# Swapping residues in a nanobody against phosphoglycerate mutase

The target, a bacterial phosphoglycerate mutase: MKIGLVRHFKVKKDNPGMALLSQKEVMQWFAEYDEADIKTGEVDLGGIAWTRCYASDLPRAVKTAETIYDGENIRTAALREIPIYPVFRGEAKMPFWCWAFILRVAWLLNHPSQLEGKKAVQARISTLLDDILLKGGEDVLIVGHAAFMLFMRKELVNRGFRGPALRTIANGRLYVFEKAEGSEIGL

The starting nanobody: QVQLQESGGGLVQAGGSLRLSCAASGQTSSIKIMGWFRQAPGKEREFVALIIWSSGSAYYADSVQGRFTISRDNAETTVYLQMNSLKPEDTAVYYCAAPEGPLSDPSILIIYWGQGTQVTVSS

In silico complex, binder last:
């Protein structure tokens, strides 16, 4: 059985660069990012006959799935990206990537401001993969998001799938995970 | 791979000063930002200060603005935190941190941490 992970196509929204932003302005940037269109392209689907497609119900993933997969895709909130929440109550201003650093730290440390922590993400993935794998023997394409795909890879490996390490996760690139019958090599 | 090591922590009376150092080693050419976080007993680890390596531009949490100064030494790949007018509320373990990865995409940043250095401010 093969599972293909694809991160949505690149979003049509410019990086703020070095502009100084408040936290409110950064949260607004993320809200606009969620609604923005994508830069459509092509994905090499590896010559694999994908028989099912699941997509995050966020617009960027839906549009990607519709572009790359011929047929109906199953849209689910269970594939949504890990949400980012405000961490400060102050009025500090700094460049976007300074905020990116601070917000990533808050999530990694289970800061209470981040309402969906690691355990909740792991549970969401486990339930989703149980449902997907129930049929067995079919090759499944999944269109989702970078952080969620990192945690999904960990769970796929724990379930005996083999595939690439996700050190960087390119937009519109296929990452294939495979579990064969008798994957254990023992005599 | 980047390793970070803090030093300069200790015990100081309120109103006093300390200077923390964070030395980076390994593949340090990839460092774009370095920052300080702190964790008081029973509290969450919180942002203190950060510096953009290329420009030296520094940014601070409201609670330390005007009292703390972050600076860098390019030759030694070292970041300093000068802490003046220290208060008992500044008592914490101070951690140095640096992100790696696409800074436009916070969901996939890798964060390197030091082991921490204790700062205790007595009243």

The site centred on a largely hydrophobic target helix bearing W97, C98, F101, I102, R104 and V105. The nanobody covered it with CDR and framework residues, while its CDR3 reached the target's R7. All structures and binding effects here were computed, so however plausible, they remain predictions.

Each step changed the parent sequence, meaning the best design so far. Swaps always name binder residues, numbered sequentially rather than by an antibody scheme.

## Step 1: G35Y, L103P and S104D

In CDR1, G35 grazed the target's F101. In CDR3, L103 lay against target W97, and S104 brushed N15 and F96. Status of these swaps: predicted affinity greatly diminished versus the parent sequence.

Y35 met target F101 and D104 met N15, but P103 left W97. Losing that hydrophobic cover may have outweighed the gains.

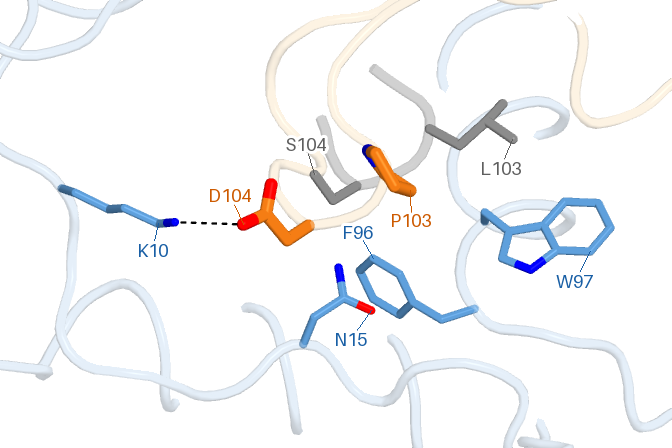
L103P and S104D near target N15, F96 and W97, with old side chains gray, new ones orange and target residues blue. Each close-up shows one of several predicted models, with close polar atoms joined by dashes; a bond that most other predictions lack is treated as absent in the text.

## Step 2: L50F and S104E

L50, in CDR2, rested on the target's C98 and I102, while S104 was peripheral. Judged against the parent sequence, the variant's predicted hold was far looser.

E104 only skimmed target N15. F50 added target M94, but binder F47 lost I102 and binder E44 lost H111 and P112. The ring may have displaced the neighbouring framework.

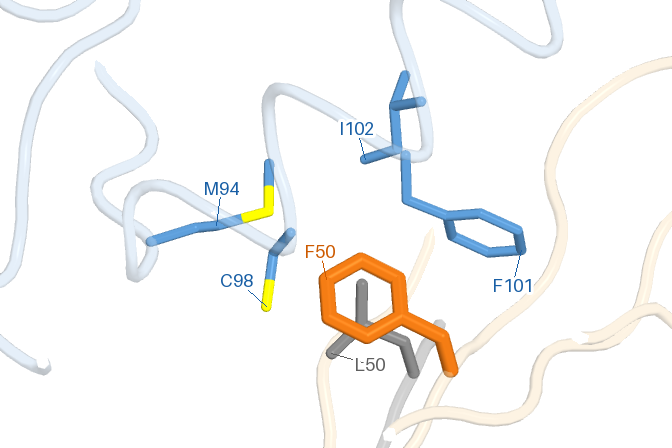
L50F beside target M94, C98, F101 and I102.

## Step 3: L50F and I108T

The same swap over target C98 and I102 came with one at CDR3's I108, which grazed target R104. With both introduced, predicted affinity fell sharply.

T108 made only glancing contacts. The same framework contacts vanished as in step 2, pointing to the shared phenylalanine as too bulky.

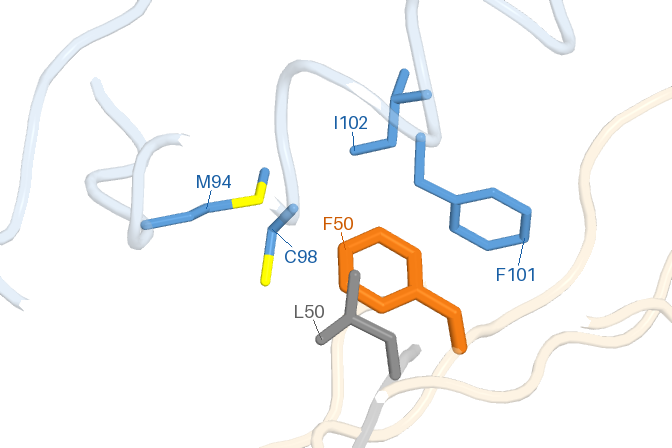
L50F among target M94, C98, F101 and I102.

## Step 4: I33A and L109D

CDR1's I33 covered the target's W97, C98 and F101, and CDR3's L109 leaned on target R104. Due to these swaps, the modelled interaction was severely undermined.

No reliable binding arrangement emerged. Shrinking one hydrophobic side chain and charging another probably stripped cover from the helix.

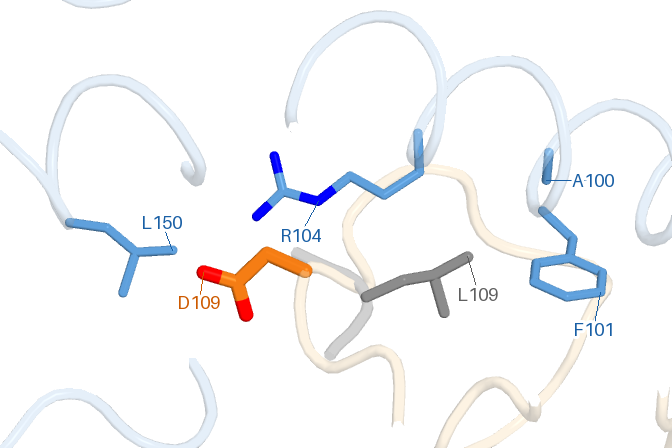
L109D near target A100, F101 and R104, with the variant laid onto the earlier pose.

## Step 5: G35M and P106D

G35 lay just within reach of target F101. CDR3's P106 sat against target F30 and hydrogen-bonded through its backbone to R104. The comparison with the parent sequence read: predicted binding much worse.

The binder shifted. M35 met target F101, while binder F37 lost it. D106 formed a salt bridge with target R7 and a hydrogen bond to H8, but approached the negative E81. Repulsion and the loss of proline's rigidity may have cancelled those gains.

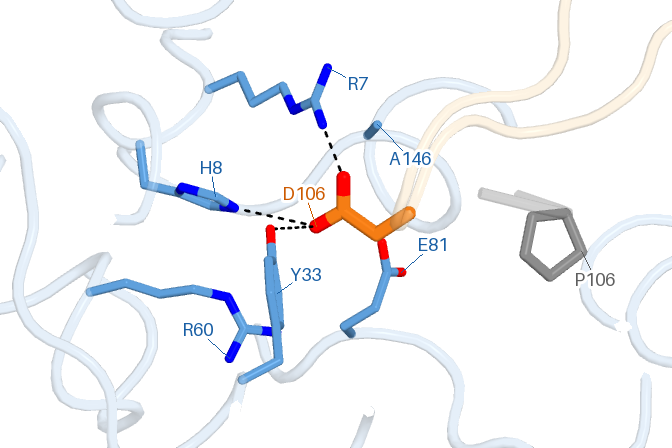
P106D near target R7, H8 and E81, with the old binder laid onto the new pose.

## Step 6: L103A and I111Q

L103 covered target W97, and CDR3's I111 spanned target F101, R104, V105 and L108. Status of this pair: computed affinity steeply reduced.

A103 scarcely reached W97, and Q111 kept only F101 and V105. Both swaps withdrew nonpolar surface, a likely cost on this oily helix.

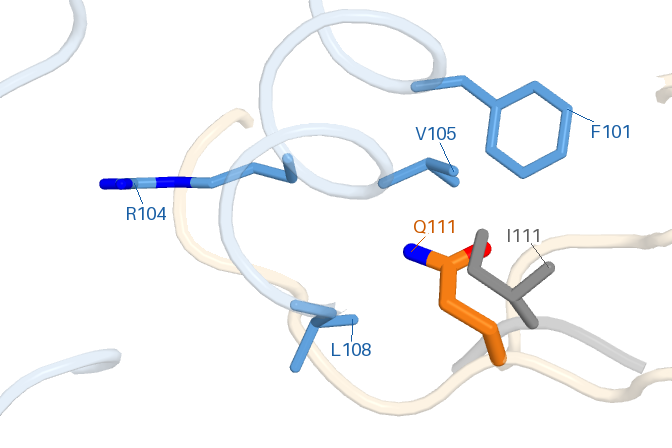
I111Q beside target F101, R104, V105 and L108.

## Step 7: L50M, P99D and I111Q

L50 touched target C98 and I102, while CDR3's P99 and I111 shared target F101. Against the parent sequence, the expected grip was much weaker.

The complex could not be placed with confidence. A charge and an amide beside F101 would plausibly be costly to bury.

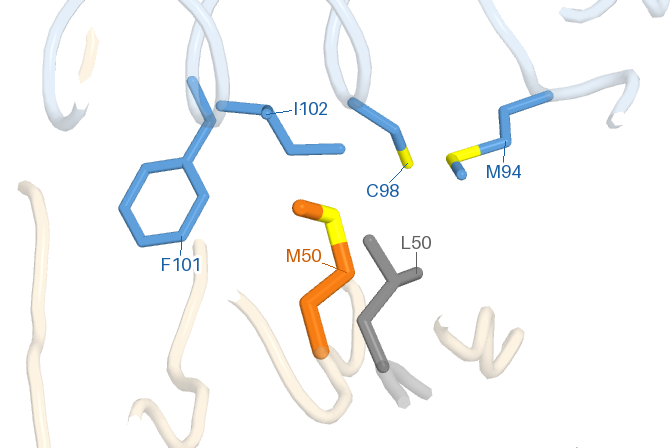
L50M near target M94, C98, F101 and I102.

## Step 8: A97G and L103F

CDR3's A97 contacted target F101, and L103 contacted W97. With these swaps introduced, predicted affinity dropped.

F103 kept the tryptophan contact without adding partners, and G97 hardly reached F101. Removing alanine's methyl group may have left a gap or loosened the loop.

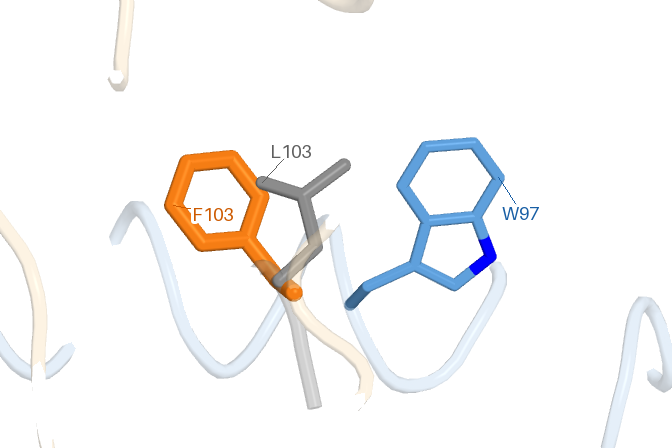
L103F against target W97.

## Step 9: S107Q and I111Y

CDR3's S107 made a backbone hydrogen bond to target R104, and I111 covered the patch around target V105. Through these swaps, the modelled interaction was weakened.

Q107 traded that bond for one to the backbone of target A146 and touched E81. Y111 kept isoleucine's partners, but binder W113 lost target L109. Either loss could have mattered.

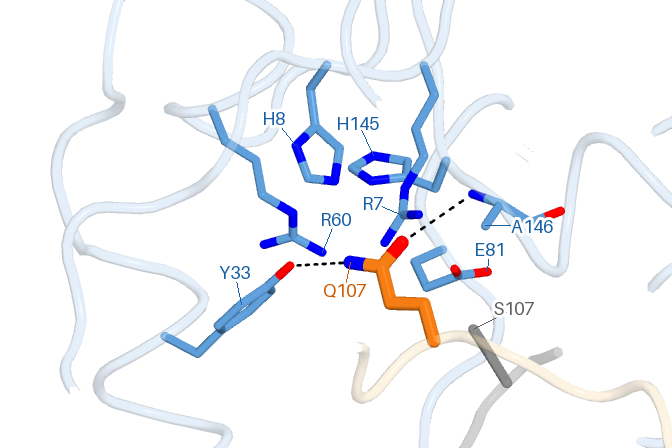
S107Q near target R7, E81 and A146.

## Step 10: P99F and D105E

P99 adjoined target F101, and CDR3's D105 formed a salt bridge with target R7. The comparison with the parent sequence read: predicted binding far poorer.

Both contacts survived, although binder I33 lost target C98. The larger side chains may have strained the fit, but the contacts hardly explain so large a drop.

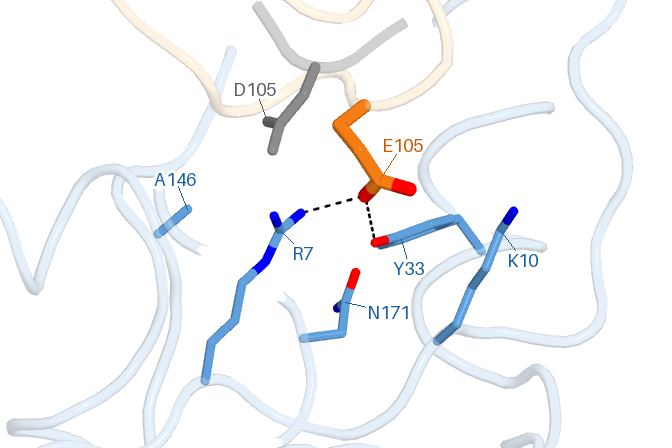
D105E near target R7, K10 and Y33.

## Step 11: L50N, P99L and I111F

L50 lay over target C98 and I102, P99 over F101, and I111 over F101, R104, V105 and L108. Status of the trio: predicted affinity improved, making this the new parent sequence.

N50 kept only C98, while L99 and F111 retained their predecessors' partners. Binder I52 gained target P95, and binder P106 gained F96 and W97. The loops may have settled more snugly, though no single swap could be credited.

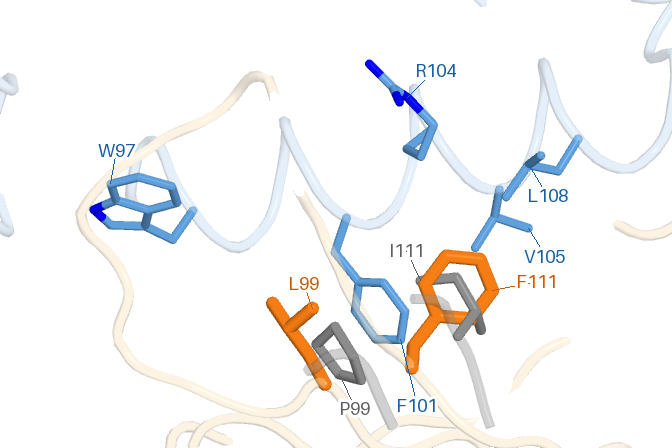
I111F and P99L along target W97, F101, R104, V105 and L108.

## Step 12: Y59L, D105M and I108Y

CDR2's Y59 spanned target L20, M94, P95 and C98. D105 paired with target R7, and I108 now touched A146 and I169. Judged against the parent sequence, the variant's predicted hold was drastically looser.

No dependable pose was found. Removing a broad aromatic contact and a salt bridge together was probably costly, and tyrosine may have crowded position 108.

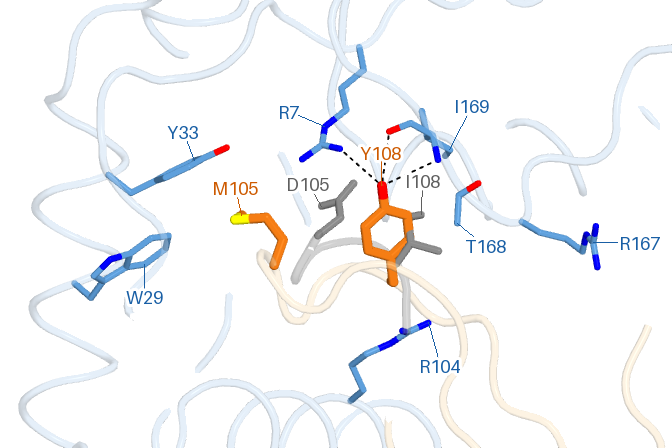
I108Y and D105M near target R7, Y33 and I169.

## Step 13: I33D and D105S

I33 sat among target W97, C98 and F101, while D105 offset the charge of target R7. With these swaps in place, computed affinity plunged.

The pose was again uncertain. The pair removed a charge that had a partner and put one against a hydrophobic patch, both likely penalties.

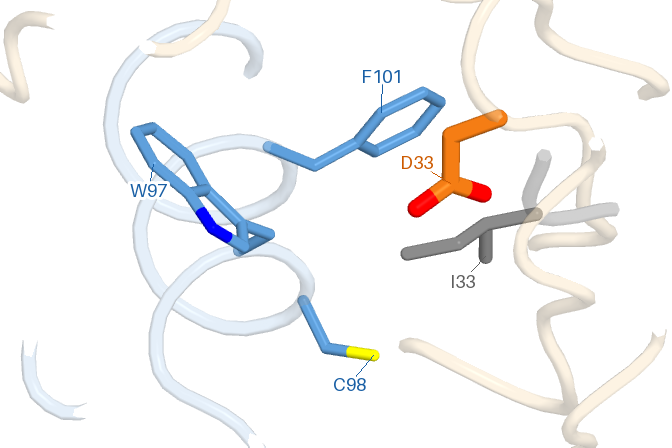
I33D beside target W97, C98 and F101.

## Step 14: S107R and F111V

S107 now only skirted target R7, E81, R104, A146 and A147. F111 covered target F101, R104, V105 and L108. Due to these swaps, the modelled interaction was reinforced, and the variant became the parent sequence.

R107 stretched along target E81, I82, I84 and A147, hydrogen-bonding to the backbone of I82 and, through its own backbone, to R104. V111 kept all its partners except R104, and binder N50 gained a hydrogen bond to the backbone of target C98. Arginine's reach and its charge near E81 plausibly helped, although valine may also have contributed.

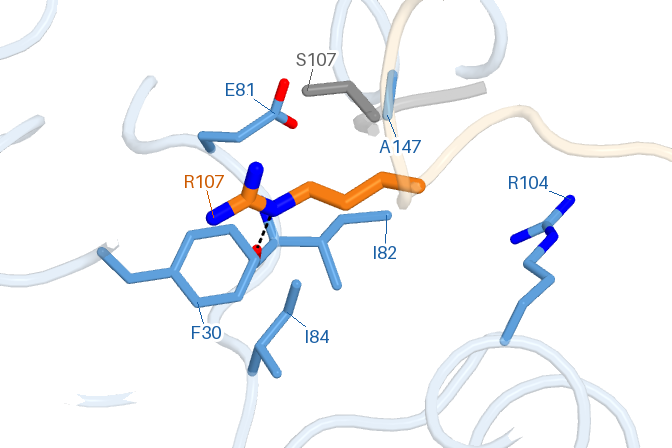
S107R near target E81, I82, I84 and A147, with the old binder laid onto the new pose.

## Step 15: N50L and L109D

N50 hydrogen-bonded to target C98 and touched F101. Binder L109 nestled against target W97, A100 and R104. The comparison with the parent sequence read: expected binding much worse.

L50 regained target I102 but lacked the hydrogen bond, and D109 kept only a backbone bond to R104. Binder D62 also lost its bonds to target E91 and A92. Even beside an arginine, position 109 seemed to need nonpolar bulk more than negative charge.

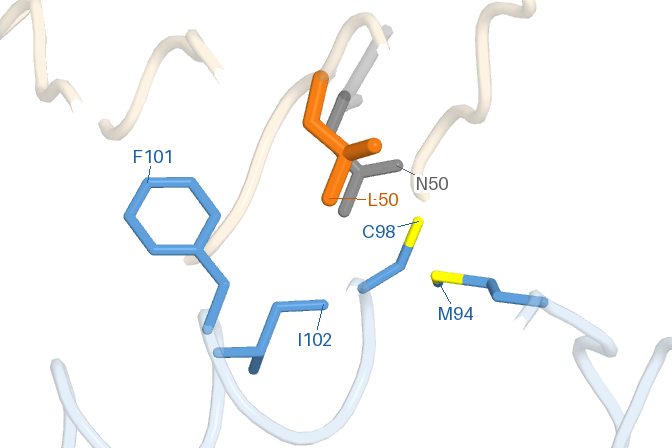
N50L beside target M94, C98, F101 and I102.

## Step 16: S104N, D105G and L109D

S104 brushed target W97, D105 bridged to R7 while lying near E81, and binder L109 covered target W97, A100 and R104. Status of these swaps: predicted affinity heavily diminished.

N104 made a backbone hydrogen bond to target R7, but G105 gave up the salt bridge and D109 merely grazed target L150. One hydrogen bond probably could not replace both anchors.

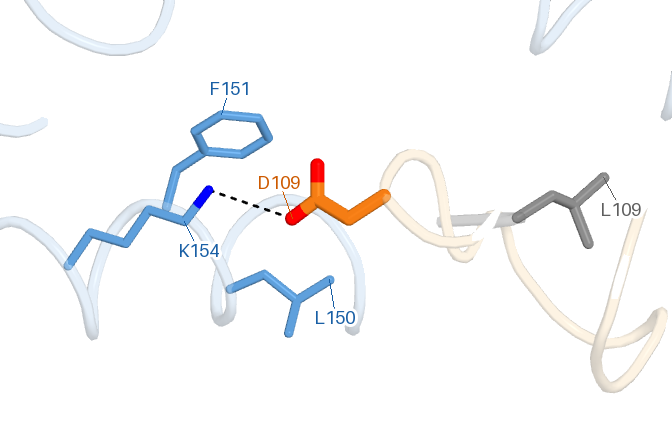
L109D near target L150, F151 and K154, with the old binder laid onto the new pose.

## The resulting design

The best design came from step 14 and carried L50N, P99L, S107R and I111V. Its interface was confidently modelled, and it was predicted to bind far better than the start.

Its sequence: QVQLQESGGGLVQAGGSLRLSCAASGQTSSIKIMGWFRQAPGKEREFVANIIWSSGSAYYADSVQGRFTISRDNAETTVYLQMNSLKPEDTAVYYCAALEGPLSDPRILIVYWGQGTQVTVSS

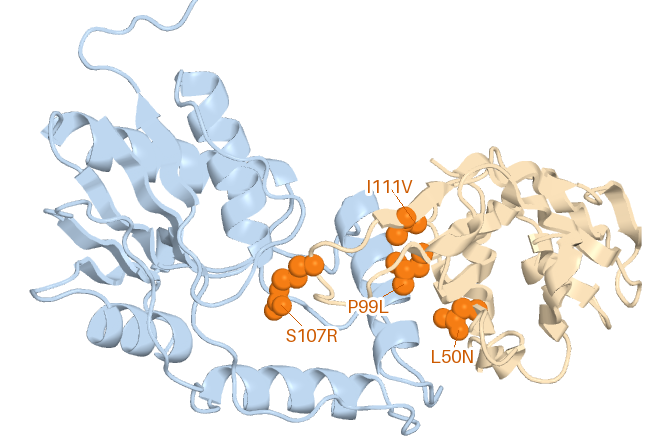
The final complex, with the target pale blue, the binder pale orange and the changed side chains as orange spheres.

## What the target wants

Because swaps always came in groups, each positional preference is an inference. The predictions favored hydrophobic cover for the target's W97–L109 helix, supplied by binder I33, A97, L99, L103, L109 and valine or phenylalanine at 111. Binder F37, F47, Y59 and W113 extended that surface.

They also favored a few well-placed polar groups on the binder: N50 bonding to the helix backbone, D105 pairing with target R7, and R107 reaching target E81 and I82, with P106 kept between the last two.

They disfavored aspartate at binder positions 33, 99, 106 and 109, glutamine at 111, phenylalanine at 50, and trimming the side chains that covered target W97 and F101.